# Designing an antibody against a Paraglaciecola toxin

The target is a toxin from Paraglaciecola sp. MB-3u-78.

Target sequence: MKYKLHQEAIEDLKEIGRYTLKHHGKNQRNIYLQGINKHFESLADMPLMGRPRNEIKEGYYSSEYKKHVIFYLIQENFIEVLGVLHETMLPERHL

Starting antibody Fv, numbered sequentially along each chain: VH: EVQLVQSGAEVKEPGSSVKVSCKASGGIFSLYAFSWVRQAPGQGLEWMGVISLLRRTTNYAQKFQGRVTITADESTTTVYMELSSLRSDDTALYYCARLEVLPDNDDSYVAWFDPWGQGTLVTVSS VL: AIRMTQSPSSLSASVGDRVTITCRASQSIGKNLNWYQQKPGKAPKVLIYGADVLQSGVPSRFSGSGSGTDFTLTISRLQPEDFATYYCQQATVDSSSFGGGTKVEIK

This is the structural model for those sequences.
Amino acid sequence: MKYKLHQEAIEDLKEIGRYTLKHHGKNQRNIYLQGINKHFESLADMPLMGRPRNEIKEGYYSSEYKKHVIFYLIQENFIEVLGVLHETMLPERHL
Amino acid sequence: EVQLVQSGAEVKEPGSSVKVSCKASGGIFSLYAFSWVRQAPGQGLEWMGVISLLRRTTNYAQKFQGRVTITADESTTTVYMELSSLRSDDTALYYCARLEVLPDNDDSYVAWFDPWGQGTLVTVSS
Amino acid sequence: AIRMTQSPSSLSASVGDRVTITCRASQSIGKNLNWYQQKPGKAPKVLIYGADVLQSGVPSRFSGSGSGTDFTLTISRLQPEDFATYYCQQATVDSSSFGGGTKVEIK
């Protein structure tokens, strides 16, 4: 199964990349972006490994990567990544 | 691509309430947080409070605690700010803004406001 | 609450000048400091976030620096469109506060 990025998720990743490059250097940015891409591929292969989030909106799922939380929808032939957020944005302290 | 469009200007009597709307278009409303900021004529920016739709929380600046209420309606993708017991010094331009939160690779994050609504002038007659 | 002290409150400058605006936080905020530009009759616009990260579409003549309590916004070669009021801000997911603003006027 494939994944697609909502425009907002693309912007999230661009901003994370710019910030990480500036504050932590090129190596850390590349490690993070490669790692989150592999996580997206894993979610696409096993979409139900994420946590259902219907309390936020019907059909939403979430999955953790580092201190980030990935929100996505499961479609027939792909997942749609809606956003990449910091864990403090969630009601739960532990994910 | 996200845009915030606010309701029109209001003229209010002292002691009444005002409810300003902020309609969000584009993006994914349920994942956002929104702040309200006001600016009295010729003055600086003053933060009033925030609603996090994802966290389902609100927080208010101490100065406005008890007078301000921030709510949202997901079906219309609209955030509201209601200020009660209006006084002449509440005359100001009221802005809504989306809170952006960018994760760091540690436990930290950075937050800022982008985009902003166009502002709503609330005039409280004396 | 974290108090943000911005200076100067106003300054006069000519096109081409180097302009420096400072912001001091009442306690350490790391790099969690943002800069906004506001032109008359318009909403504020973010220029810099995280102390020194330039927002997309903002000209490279704008730069930010600092960490902890002391922060600086620099405009390396002032342009006609840069005459505006500038605000620093600290923000978290739960709260925010702004500096008092710096009005940059044509000399």
């Amino acid at each position: 199964m494939k994944y697609k990025l909502h425009q907002e998720a693309i912007e999230d990743l661009k901003e994370i990349g710019r910030y990480t490059l500036k504050h932590h250097g090129k190596n850390q940015r590349n490690i993070y972006l490669q790692g989150i891409n592999k996580h997206f591929e894993s979610l696409a292969d096993m979409p139900l490994m994420g946590r259902p989030r219907n309390e936020i909106k019907e059909g939403y799922y979430s999955s953790e990567y580092k201190k980030h939380v990935i929100f996505y929808l499961i479609q027939e032939n792909f997942i749609e990544v809606l956003g990449v957020l910091h864990e403090t944005m969630l009601p739960e302290r532990h994910l | 691509e996200v845009q915030l469009v606010q309701s029109g200007a209001e003229v209010k009597e002292p002691g009444s309430s005002v409810k300003v709307s902020c309609k969000a278009s584009g993006g994914i409303f349920s994942l956002y947080a929104f702040s309200w900021v006001r600016q009295a004529p010729g003055q600086g920016l003053e933060w009033m409070g925030v609603i996090s739709l994802l966290r389902r929380t609100t927080n208010y600046a101490q100065k406005f605690q008890g007078r301000v209420t921030i709510t949202a309606d997901e079906s219309t993708t609209t955030v509201y700010m209601e200020l009660s017991s209006l006084r002449s010094d509440d005359t100001a331009l009221y802005y809504c803004a989306r809170l952006e939160v960018l994760p760091d690779n540690d436990d930290s994050y950075v937050a800022w406001f982008d985009p902003w609504g166009q502002g709503t002038l609330v005039t409280v007659s004396s | 609450a974290i108090r943000m002290t911005q200076s100067p409150s106003s300054l006069s400058a000519s096109v081409g000048d180097r302009v420096t605006i400072t912001c001091r936080a009442s306690q350490s905020i790391g790099k969690n400091l943002n800069w906004y530009q506001q032109k008359p009759g318009k909403a504020p616009k973010v220029l810099i976030y995280g102390a020194d990260v330039l927002q997309s579409g903002v000209p490279s003549r704008f730069s930010g620096s600092g960490s902890g309590t002391d922060f600086t916004l620099t405009i390396s070669r002032l342009q006609p469109e840069d005459f505006a009021t500038y605000y620093c801000q600290q923000a978290t997911v739960d709260s925010s506060s702004f500096g008092g603003g710096t009005k940059v006027e044509i000399k």

Every structure and outcome here is a computed prediction, with no binding measurements behind it.

## The CDR-H3 and CDR-H2 loops

What does heavy-chain V101->M do in CDR-H3, when the starting antibody cannot be placed reliably on the toxin? The variant ranks lower, so the starting design remains the current lead. Its placement is also uncertain, leaving no contacts to explain the result.

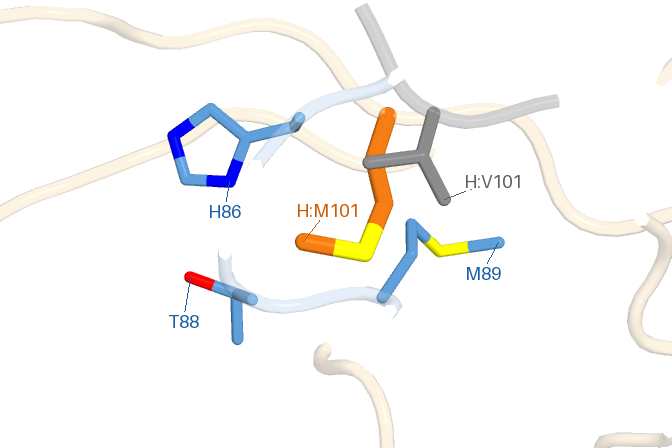
Heavy-chain V101->M, with the old side chain gray, the new one orange, and target H86, T88 and M89 blue. Throughout, dashed lines are the polar contacts of just the one model drawn; only those that persist from model to model count as bonds in the text.

How about heavy-chain L54->F, swapping a CDR-H2 leucine with unknown partners for an aromatic ring? This is a poorer predicted binder. No dependable binding geometry emerges, so the cause stays open.

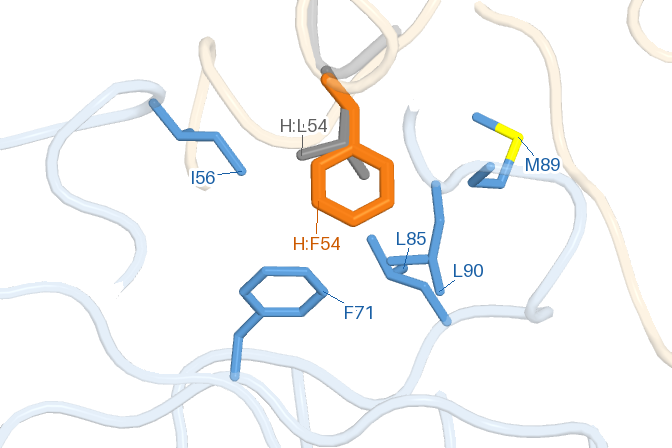
Heavy-chain L54->F with target I56, F71 and M89.

What if heavy-chain D104->I replaces a CDR-H3 acid, its contacts likewise unknown, with a hydrophobic side chain? The variant ranks higher and becomes the current lead. The antibody now has a credible placement, with I104 against target Y19. An aromatic face probably suits a nonpolar neighbor better than a carboxylate, which prefers water.

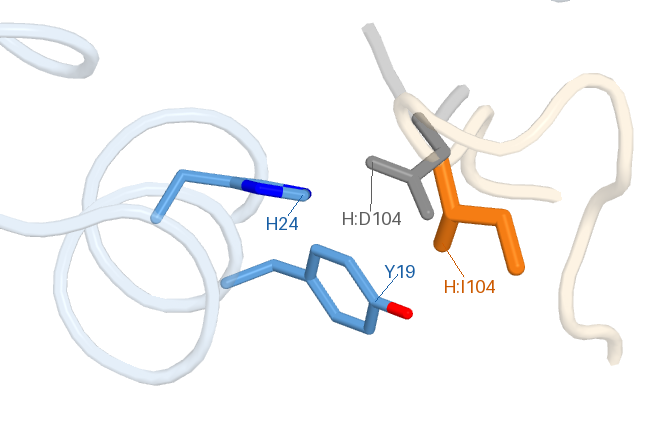
Heavy-chain D104->I with target Y19 and H24.

## CDR-H1 and the middle of CDR-H3

Heavy-chain Y32 only grazes target E8, so what follows from Y32->R? It is a predicted gain, and the substitution is kept. The arginine forms salt bridges with target E8 and D12, suggesting that this acidic helix face favors positive charge. Elsewhere, heavy-chain I28 meets target E8, and light-chain Y49 hydrogen-bonds to target R18.

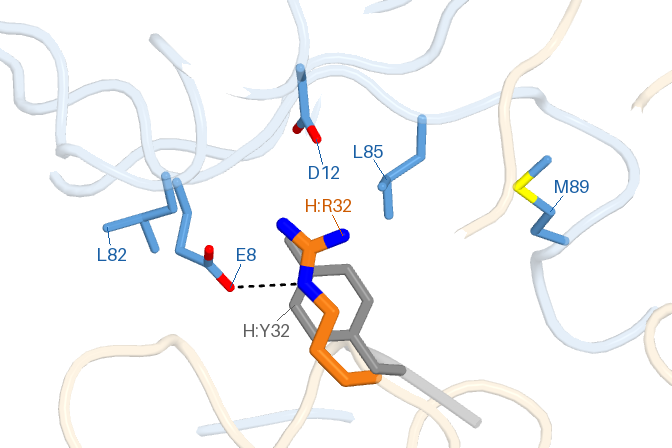
Heavy-chain Y32->R with target E8 and D12.

What happens with heavy-chain P103->N and I104->V together, where the proline rests on target H68 and H86 and the isoleucine on Y19? The ranking hardly moves, and the current lead stays. The asparagine lies against target K67 and H86, while valine still reaches Y19. A smaller hydrophobic residue seems adequate there, though neither substitution is tested alone.

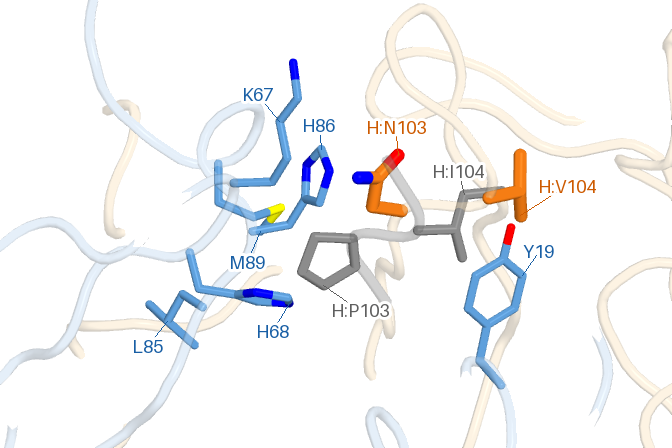
Heavy-chain P103->N and I104->V with target Y19, K67, H68 and H86.

How does heavy-chain R32->D fare, reversing the charge that pairs with target E8 and D12? It ranks far worse. The complex can no longer be modelled with confidence, and repulsion between the aspartate and those acids is a likely cause.

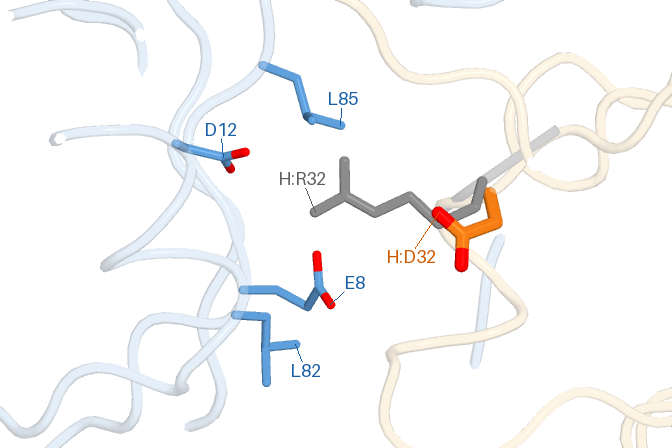
Heavy-chain R32->D with target E8 and D12.

Heavy-chain L31 sits against target Y60 and F71; what does the similarly sized but polar L31->N do? The predicted loss is large. The antibody's position becomes uncertain, plausibly because an amide is costly to bury against aromatic rings without hydrogen-bond partners.

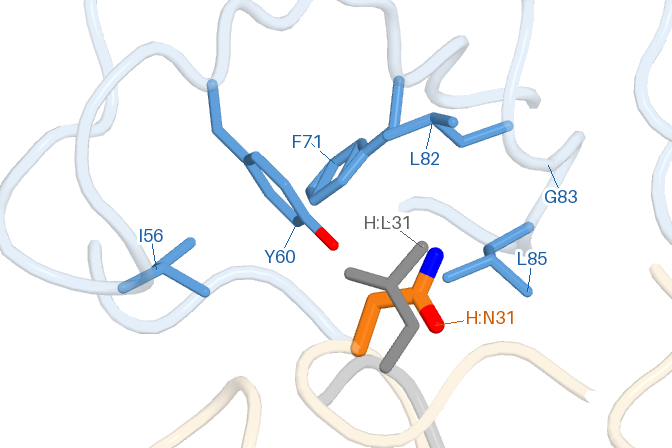
Heavy-chain L31->N with target Y60 and F71.

What about pairing heavy-chain R32->Y, at the bridge to target E8 and D12, with light-chain K31->Y, at a lysine that brushes target H23? The pair ranks lower. Heavy-chain Y32 leans on target E8 without the salt bridges, and light-chain Y31 finds no lasting partner. Lost charge pairing fits the earlier results at position 32, but the light-chain substitution may contribute.

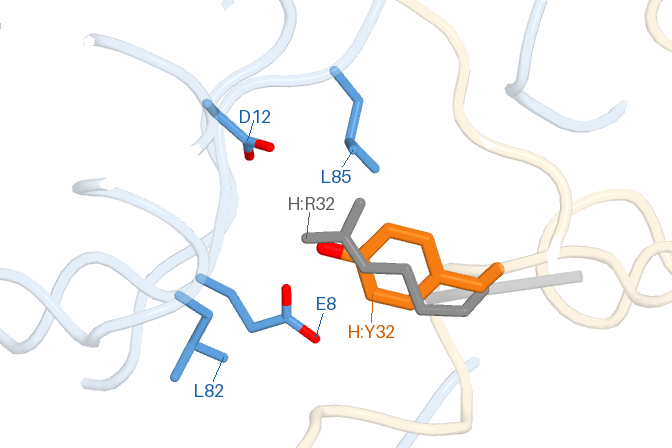
Heavy-chain R32->Y with target E8 and D12.

## CDR-H3 along the toxin's first helix

Heavy-chain E100 lies near target D12 and E15, which share its charge; how does E100->R compare? It is a far better predicted binder and takes over as the current lead. R100 makes salt bridges to those same acids, probably turning repulsion into attraction. Heavy-chain R98 also pairs with target E11, light-chain V53 meets target R18, and heavy-chain R32 replaces I28 in packing against target E8.

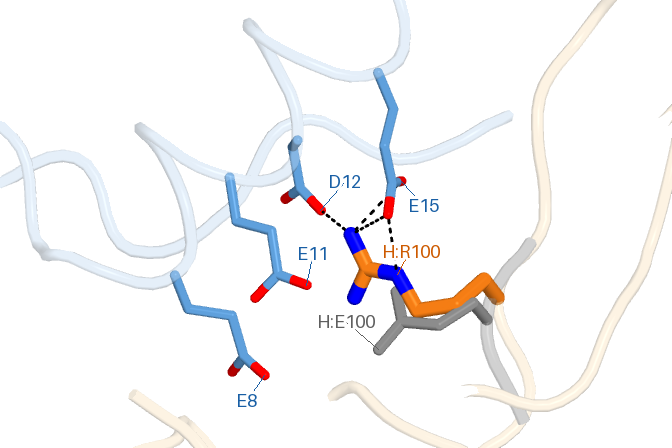
Heavy-chain E100->R with target D12 and E15.

Does heavy-chain N105->D matter, given that the asparagine only skims target K67? The variant ranks about level and is not kept. The aspartate makes glancing contact with target Y19 and no salt bridge to K67, so its charge apparently adds little.

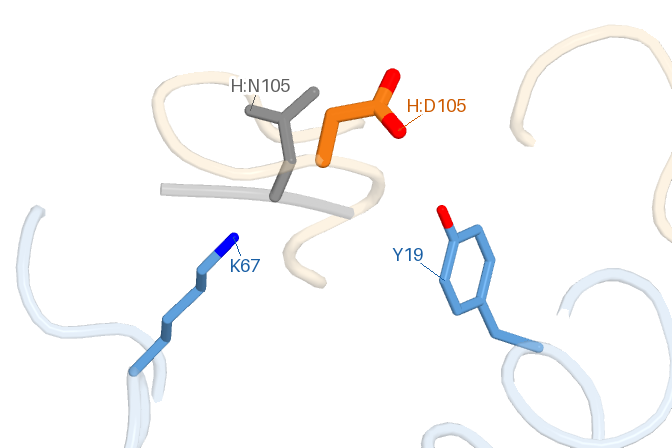
Heavy-chain N105->D with target Y19 and K67.

What comes of heavy-chain I104->E, where isoleucine rests on target Y19 and hydrogen-bonds to it through the backbone? This variant ranks worse. Glutamate scarcely reaches the tyrosine, and the hydrogen bond is gone. With aspartate and glutamate both behind isoleucine, and valine tolerated, the site appears to prefer nonpolar side chains.

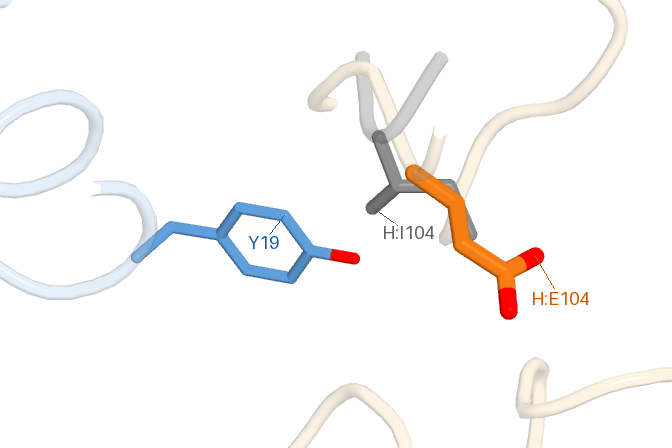
Heavy-chain I104->E with target Y19.

## CDR-H1 and the base of CDR-H3

Heavy-chain S30 hydrogen-bonds to target Y60, and heavy-chain W112 lies against target E15; what do S30->I and W112->F do together? They rank better, and both enter the current lead. I30 nestles against target I56 and Y60, while F112 keeps only a faint touch on E15.

Heavy-chain R55 gains hydrogen bonds to target T88 and the M89 backbone, and heavy-chain T57 meets target H94. Meanwhile, heavy-chain L31 leaves target L82 and L85, and heavy-chain R32 loses its packing against E8. Added hydrophobic burial at position 30 is a plausible explanation, but the credit cannot be divided between the substitutions.

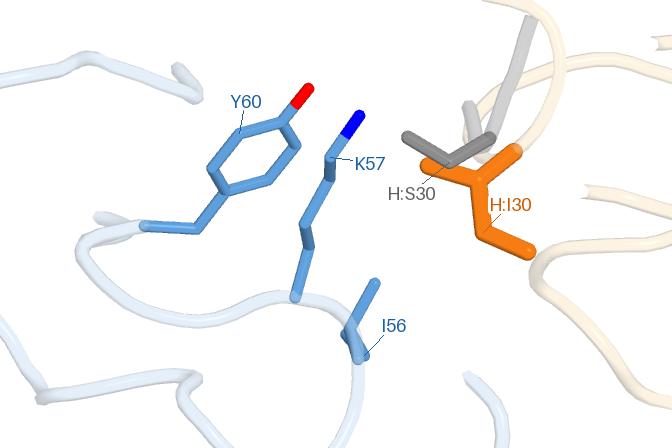
Heavy-chain S30->I with target I56, K57 and Y60.

With heavy-chain R98 now salt-bridged to target E8, what is the effect of R98->H? The result is a predicted loss. Histidine, shorter and mostly neutral, holds no consistent contact, and heavy-chain R32 loses its bridge to target D12. Heavy-chain E1 also comes close to target E11, so poorer charge matching probably contributes.

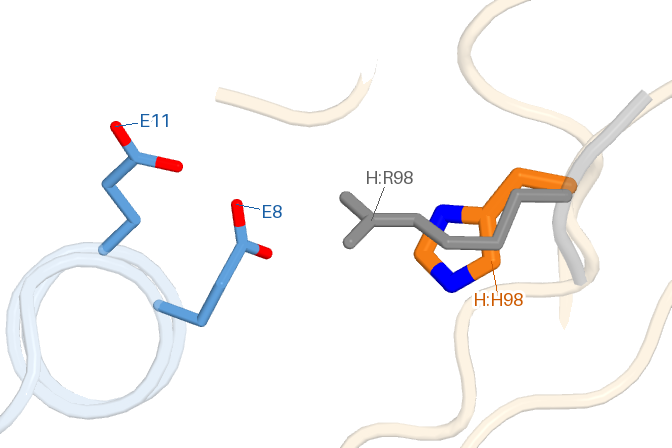
Heavy-chain R98->H with target E8 and E11.

## The toxin's strands and C-terminal stretch

Heavy-chain L54 touches target I56, F71, M89 and P91, while heavy-chain P103 sits among target I16, H68, V84, L85 and H86. How do L54->Y and P103->S fare together? They rank far lower. Tyrosine trades target M89 for L90, and serine keeps only the packing against H86, adding a backbone hydrogen bond to H68. Either the larger ring or the loss of proline's close fit could be responsible.

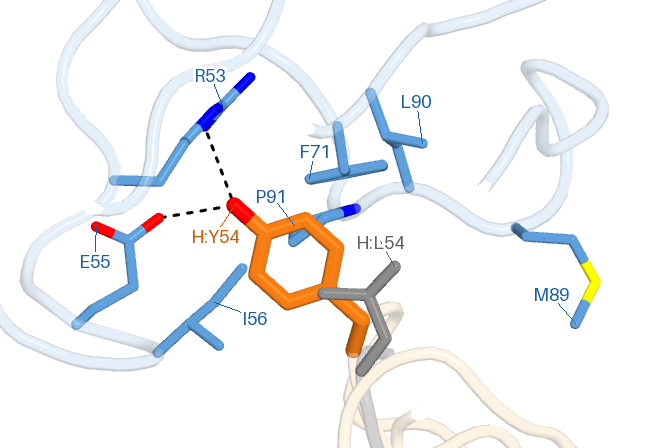
Heavy-chain L54->Y with target I56, F71, M89, L90 and P91.

What if heavy-chain L31->K puts a positive charge where leucine meets target Y60 and F71? The variant is a much poorer predicted binder. Lysine leaves those rings, touches target L85 and forms salt bridges with E8 and D12, while heavy-chain R100 loses its bridge to target E15. Pairing with acids already served by arginines apparently cannot repay the lost hydrophobic contact.

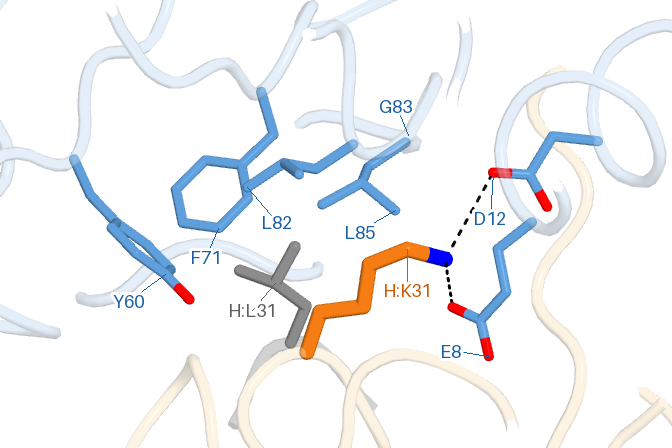
Heavy-chain L31->K with target E8, D12, Y60 and F71.

How does heavy-chain P103->H behave in the proline's niche among target I16, H68, V84, L85 and H86? It ranks far worse. Histidine lies against only target K67 and H86, suggesting that it fits the niche poorly. Asparagine has the same partners with little penalty, but in a paired substitution on an earlier lead, where proline was less enclosed. Side-chain size and the surrounding interface may both matter.

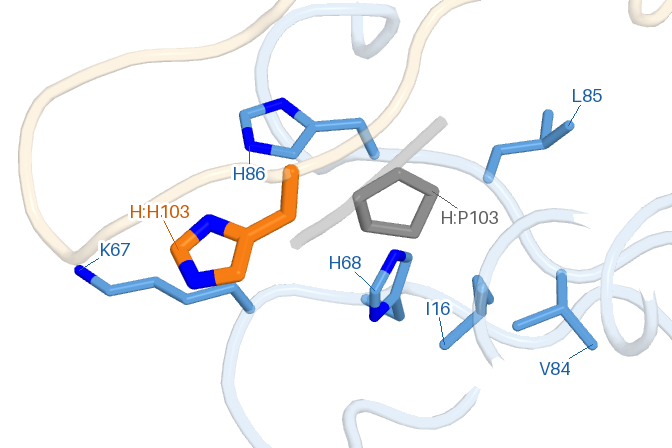
Heavy-chain P103->H with target I16, K67, H68 and H86.

Heavy-chain R55 hydrogen-bonds to target T88 and, through its backbone, to M89 and H94, which it also lies against. What does R55->L change? A large predicted loss follows. Leucine still touches target M89 and H94, but the hydrogen bonds vanish, as does the contact between heavy-chain Y109 and target T88. Nonpolar contact alone seems insufficient here.

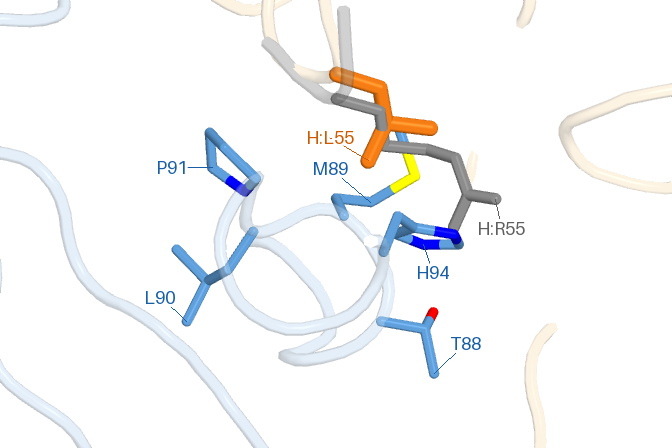
Heavy-chain R55->L with target T88, M89 and H94.

What about heavy-chain I28->D with L31->I, where I28 touches target H6, Y60 and L82, and L31 touches Y60 and F71? The combination ranks lower. The aspartate stays against target Y60, hydrogen-bonding to it and, through its backbone, to E8, but gives up H6 and L82. I31 keeps the aromatic partners and adds target L82 and L85. Lost nonpolar contact at position 28 may matter, as may the hydrogen bonds heavy-chain R55 loses to target T88 and M89, but neither substitution can be singled out.

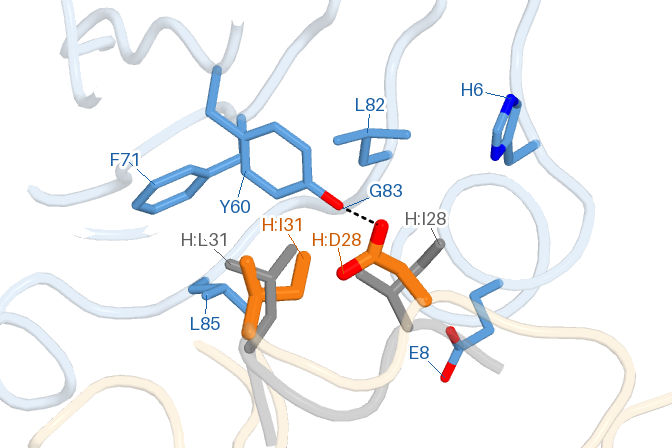
Heavy-chain I28->D and L31->I with target H6, Y60, F71 and L82.

## The whole interface

The best design overall carries heavy-chain S30->I, Y32->R, E100->R, D104->I and W112->F, with the light chain unchanged. It ranks far higher than the start, and its interface is confidently modelled.

Final sequence: VH: EVQLVQSGAEVKEPGSSVKVSCKASGGIFILRAFSWVRQAPGQGLEWMGVISLLRRTTNYAQKFQGRVTITADESTTTVYMELSSLRSDDTALYYCARLRVLPINDDSYVAFFDPWGQGTLVTVSS VL: AIRMTQSPSSLSASVGDRVTITCRASQSIGKNLNWYQQKPGKAPKVLIYGADVLQSGVPSRFSGSGSGTDFTLTISRLQPEDFATYYCQQATVDSSSFGGGTKVEIK

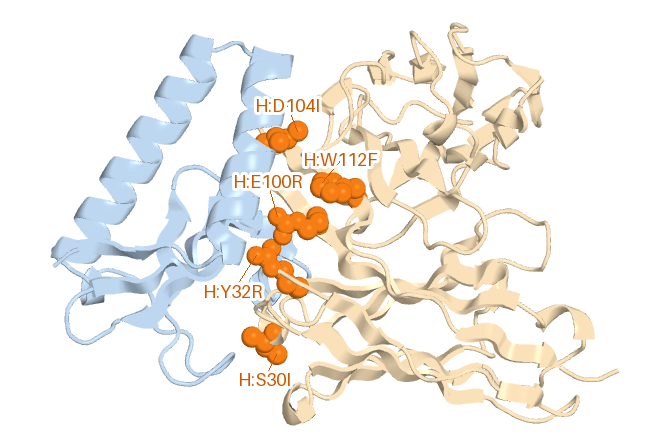
The final complex, with the target pale blue, the antibody pale orange, and side chains that differ from the start as orange spheres.

The predictions favor positive charge opposite target E8, D12 and E15, supplied by arginines at heavy-chain 32, 98 and 100. Farther along that helix, target Y19 prefers a hydrophobic partner at heavy-chain 104, either isoleucine or possibly valine.

Around target I56, Y60 and F71, they favor aliphatic side chains: leucine at heavy-chain 31 and, less certainly, leucine at 54 and isoleucines at 28 and 30. Heavy-chain P103 suits the niche beside target H68 and H86, and heavy-chain R55 supplies hydrogen bonds to the toxin's C-terminal stretch.

On the heavy chain, the predictions argue against acids at 32, 100 or 104, polar or charged residues at 31, histidine at 98 or 103, a purely nonpolar side chain at 55, and probably aromatic rings at 54. New salt bridges are favored where they relieve a charge clash or improve on a weak contact, but not where they displace good hydrophobic packing.